Scientist: The target is a PAZ domain-containing protein from Triticinae: MGLSLNIDMSSTAFIEALPVIDFVAQILGKDVMSRPLSDANRIKIKKALRGVKVEVTHRENVRRKYRISGVTAQPTHELIFPIDDQMNMKSVVEYFKEMYGFTIQQSHLPCLMVGNQKKANYLPMEPARLLRVRDTQRG

The starting antibody Fv, numbered sequentially along each chain, is: VH: EVQLQQSGAELVRPGASVKLSCTASGFTFTNYLSHWVKQRPEQGLEWIGRILASQDLIRYAPKFQDKATITADTSSNTAYLQLSSLTSEDTAVYYCTRGNRIRPNVMDYWGQGTTLTVSS VL: DIQMTQTTSSLSASLGDRVTISCRASQDIGDKLNWYQQKPDGTVKLLIYYATNLQSGVPSRFSGSGSGTDYSLTISNLEQEDIATYFCQQSKNSPFTFGGGTKVEIK

Colleague: None of these binders has been made or tested, so all structures and binding effects are predictions.

Scientist: Heavy L33, in CDR-H1, rests against target M89. Does the L33Q mutant bind better than the starting design?

Colleague: No, predicted binding declines sharply, and the mutant has no reliable docked position. Polar glutamine is probably a poor substitute for leucine beside an oily methionine.

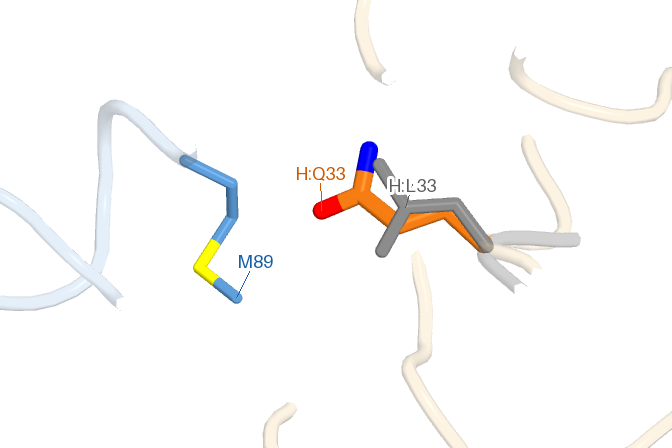
Heavy L33Q near target M89, with the old side chain gray, the new one orange and the target blue. The close-ups each come from a single predicted structure, whose polar contacts are dashed; the text counts only contacts that most of the models share.

Scientist: Heavy N31 hydrogen-bonds to target E78, heavy R103 grazes target E94, and light S94 grazes target N88. Do heavy N31S, heavy R103Y and light S94I together sacrifice binding strength?

Colleague: No, predicted strength improves, making this the current lead. Heavy S31 only brushes target E78 and I80, and light I94 brushes target Q86, M87 and N88, but heavy Y103 lies against target E94. The ring's broader contact may help, though no swap can be credited alone.

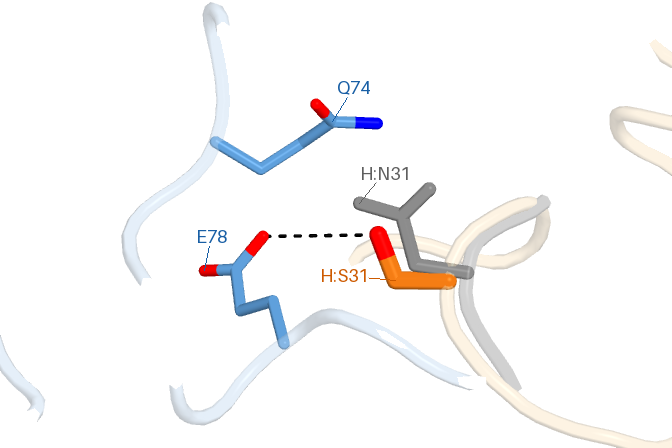
Heavy N31S with target Q74 and E78.

Scientist: Heavy R50, in CDR-H2, contacts target M89 and hydrogen-bonds to the backbone of target M87. Does R50I compromise binding?

Colleague: No, it's a predicted improvement and becomes the current lead. Isoleucine only skims both methionines, but its neighbors adjust: heavy L52 shifts from target M89 to I80, heavy Q55 hydrogen-bonds to that I80's backbone, and heavy R59 meets target M87. Removing a long, charged side chain may let the loop settle onto this hydrophobic patch.

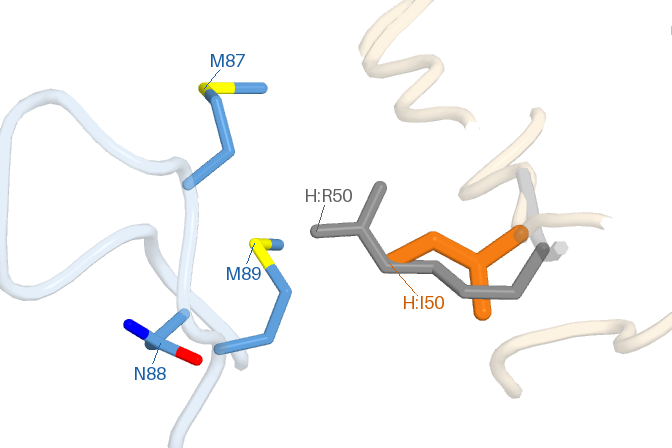
Heavy R50I with target M87, N88 and M89.

Scientist: Light N93, in CDR-L3, just reaches target N88. Does N93T improve on the current lead?

Colleague: No, predicted binding is on a par, so the lead stays. Threonine hydrogen-bonds to target N88, while heavy L57 loses contact with target M89. The changes may cancel, or the new bond may offer little over bonding to water.

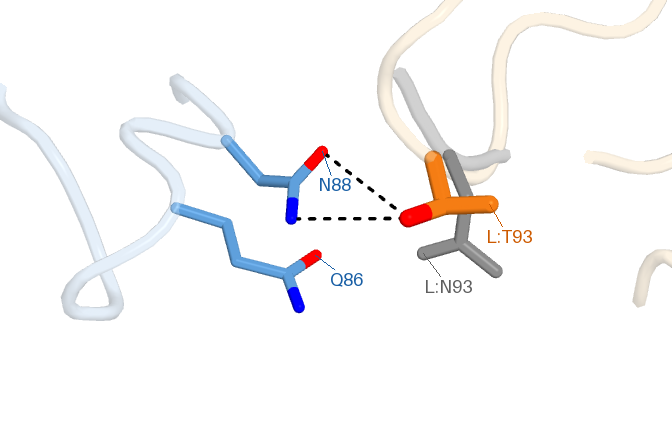
Light N93T with target Q86 and N88.

Scientist: Heavy L33, L52 and R59 touch target M89, I80 and M87, respectively. Do L33Y, L52F and R59A sacrifice strength?

Colleague: Yes, predicted strength falls steeply, and we keep the lead. No trustworthy binding arrangement emerges. Two added rings might crowd the patch, and alanine gives up reach, but their effects can't be separated.

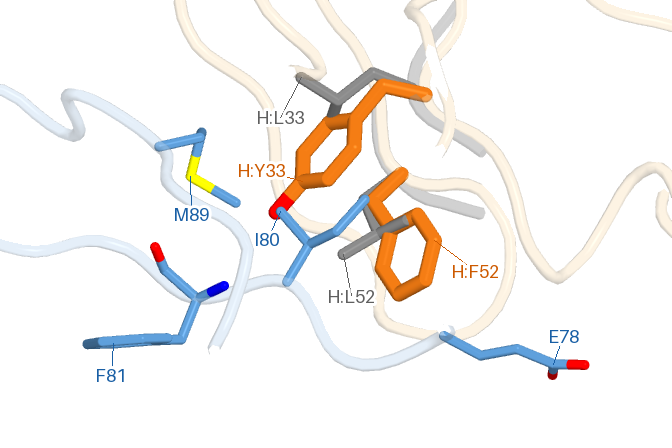
Heavy L33Y and L52F, laid onto the earlier design's pose, with target E78, I80, F81 and M89.

Scientist: Heavy S31 brushes target E78 and I80. Does restoring asparagine with S31N compromise binding?

Colleague: No, it's predicted to match the current lead, which stays. Asparagine makes the same faint contacts without recovering its original hydrogen bond. This suggests the earlier three-swap gain owes little to serine.

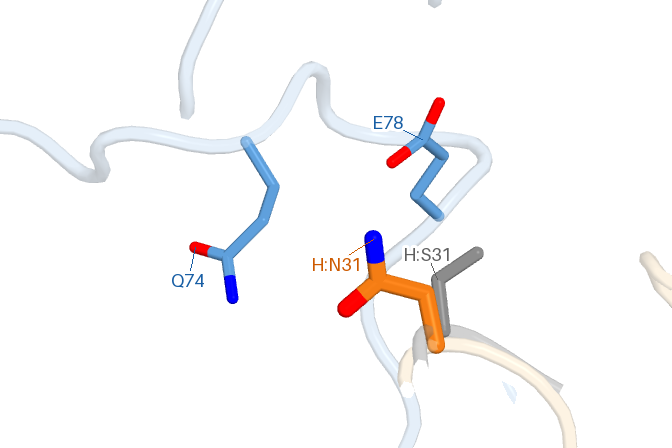
Heavy S31N with target Q74 and E78.

Scientist: Heavy I58, in CDR-H2, has no consistent contact with the target. Is binding better with I58F?

Colleague: No, it's expected to be about equal, leaving the lead unchanged. The ring only grazes target M87, probably too little contact to matter.

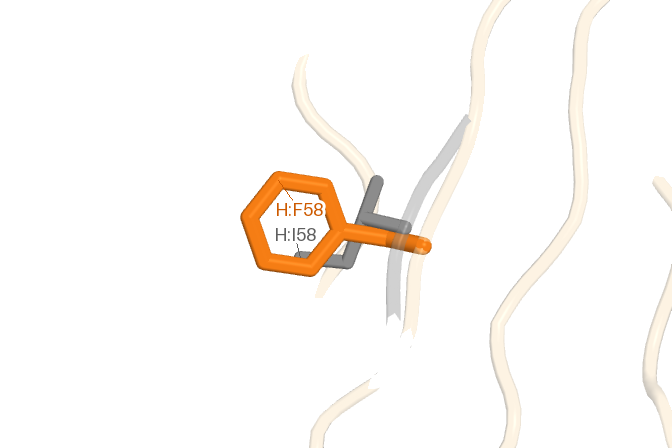
Heavy I58F, with no target residue close enough to be drawn.

Scientist: Heavy Q55 bonds to the backbone of target I80, heavy L57 covers target P82, M87 and M89, and heavy R101 leans on target E78. Do Q55I, L57A and R101K cost strength?

Colleague: Yes, predicted binding weakens, so none is kept. Heavy I55 cannot make the side-chain hydrogen bond, heavy A57 hardly reaches the methionines, and heavy K101 lies against target H77 instead. Any of these could contribute, even though heavy S31 gains a bond to target E78.

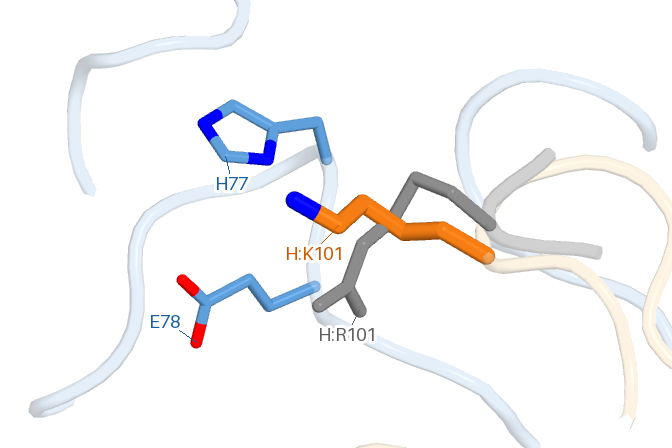
Heavy R101K with target H77 and E78.

Scientist: Light I94 now sits against target N88 and bonds to it through its own backbone. Does light I94L, with heavy R101L replacing the arginine at target E78, compromise binding?

Colleague: Yes, severely in the prediction, and the lead stands. Light L94 keeps the bond and adds contact with target M87, while heavy L101 touches target H77 and E78. Losing a positive charge beside the glutamate is a plausible cause, but this pair doesn't isolate it.

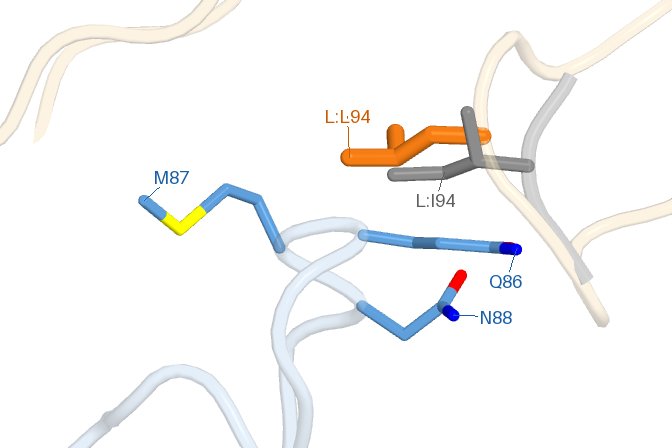
Light I94L with target Q86, M87 and N88.

Scientist: Heavy L33 meets target M89, and heavy L57 spans target P82, M87 and M89. Do L33F and L57V improve binding?

Colleague: No, predicted binding drops far below the current lead's, with no dependable pose. Both replacements are hydrophobic, so that property alone seems insufficient. Leucine's shape may matter at either position or both.

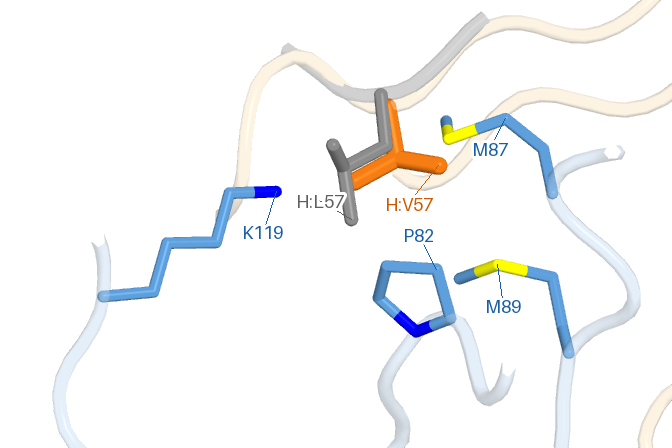
Heavy L57V, laid onto the earlier design's pose, with target P82, M87, M89 and K119.

Scientist: What about heavy R101Y alone, changing the CDR-H3 residue that leans on target E78? Is strength sacrificed?

Colleague: Yes, the predicted loss is large, so arginine stays. Tyrosine touches target H77 and E78 and hydrogen-bonds to the histidine, while heavy S31 bonds to the glutamate. Those added contacts don't explain the loss. A rigid, neutral ring probably cannot replace arginine's flexible reach and charge near an acidic residue.

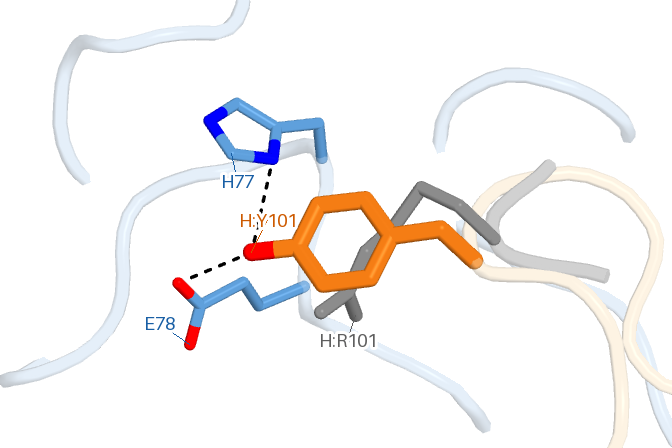
Heavy R101Y with target H77 and E78.

Scientist: Heavy R59 contacts target M87, heavy Y103 target E94, and light I94 target N88. Do heavy R59N, heavy Y103R and light I94R compromise binding?

Colleague: Yes, binding is predicted to suffer, and the lead holds. Heavy N59 still meets target M87. Light R94 keeps the backbone bond to target N88 and adds a bond to the backbone of target Q86. Heavy R103, however, only grazes target E94 despite their opposite charges. That fits a useful role for tyrosine without proving it.

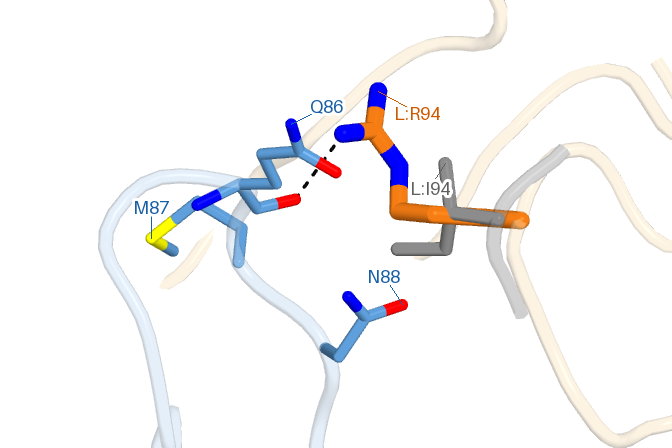
Light I94R with target Q86, M87 and N88.

Scientist: Heavy P104, in CDR-H3, sits against target I80 and K90, and heavy R59 against target M87. Do P104V and R59K improve binding?

Colleague: Yes, predicted binding improves, giving a new lead. Heavy K59 keeps its contact, and heavy V104 adds target M89, which heavy L33 no longer presses against. Heavy R101 gains a bond to the backbone of target H77, and heavy I102 reaches target E94. Replacing rigid proline may let the loop fit more closely, though lysine could contribute too.

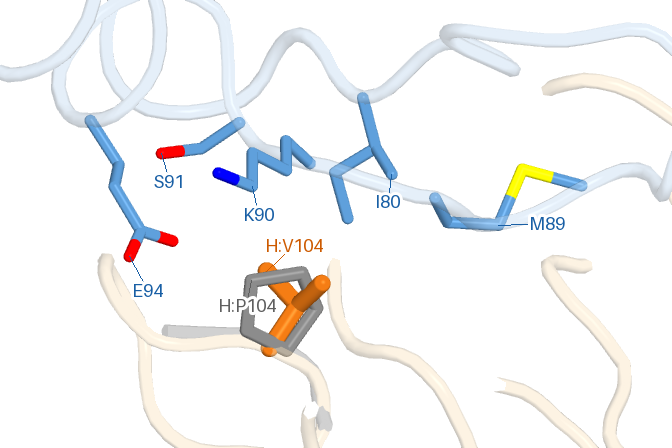
Heavy P104V with target I80, M89, K90, S91 and E94.

Scientist: Heavy R101 now engages both target H77 and E78, while light N93 skims target N88. Do heavy R101S and light N93L sacrifice strength?

Colleague: Yes, predicted strength falls, so both are dropped. Light L93 still only skims its neighbor, and heavy S101 just brushes target H77 and S91. Heavy S31 bonds to target E78, as in every mutant lacking this arginine, but apparently cannot make up for it.

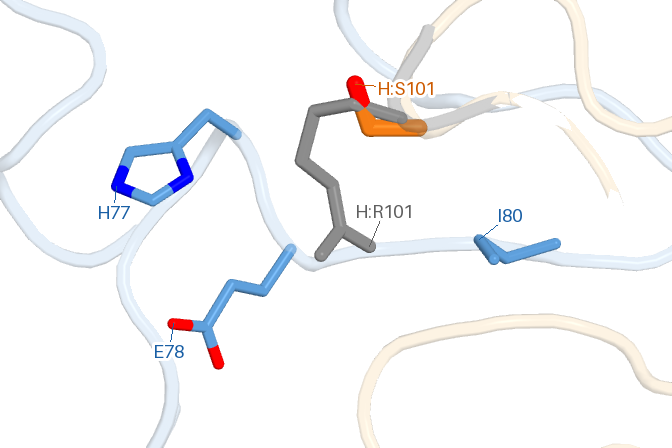
Heavy R101S with target H77, E78 and I80.

Scientist: Which design is best overall?

Colleague: The one carrying heavy N31S, R50I, R59K, R103Y and P104V with light S94I, predicted to bind far better than the start: VH: EVQLQQSGAELVRPGASVKLSCTASGFTFTSYLSHWVKQRPEQGLEWIGIILASQDLIKYAPKFQDKATITADTSSNTAYLQLSSLTSEDTAVYYCTRGNRIYVNVMDYWGQGTTLTVSS VL: DIQMTQTTSSLSASLGDRVTISCRASQDIGDKLNWYQQKPDGTVKLLIYYATNLQSGVPSRFSGSGSGTDYSLTISNLEQEDIATYFCQQSKNIPFTFGGGTKVEIK

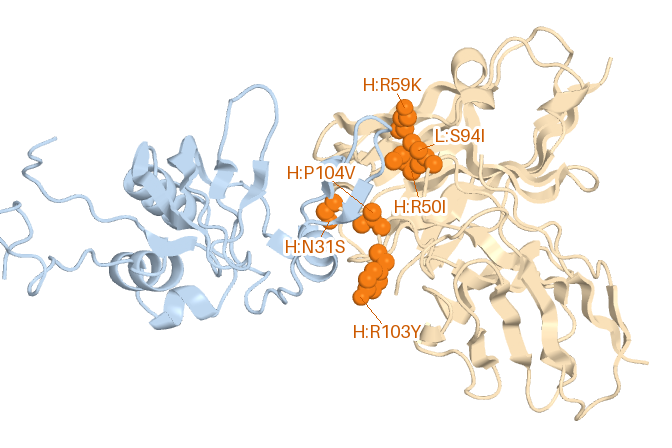
The final complex, target pale blue and binder pale orange, with side chains that differ from the start as orange spheres.

Scientist: So what does this target want from a binder?

Colleague: The predictions favor nonpolar, non-aromatic side chains around target I80 and M89: heavy I50, L52, L57 and V104, with L33 retained. Heavy K59 reaches target M87, and heavy I102 covers target V93 and E94. Hydrogen bonds link heavy Q55 and N105 to the backbones of target I80 and M89, and the backbones of heavy I102 and light I94 to target S91 and N88.

At the acidic residues, they favor heavy R101 beside target E78, heavy Y103 and light Y50 against target E94, and a salt bridge from light K32 to target E98, though light Y50 and K32 are never varied. Heavy 31 and 58 and light 93 tolerate the single swaps tried.

The clearest things to avoid are glutamine at heavy 33 and tyrosine at heavy 101. Other replacements at those positions, and smaller residues at heavy 57, also look unfavorable, but appear only in combinations.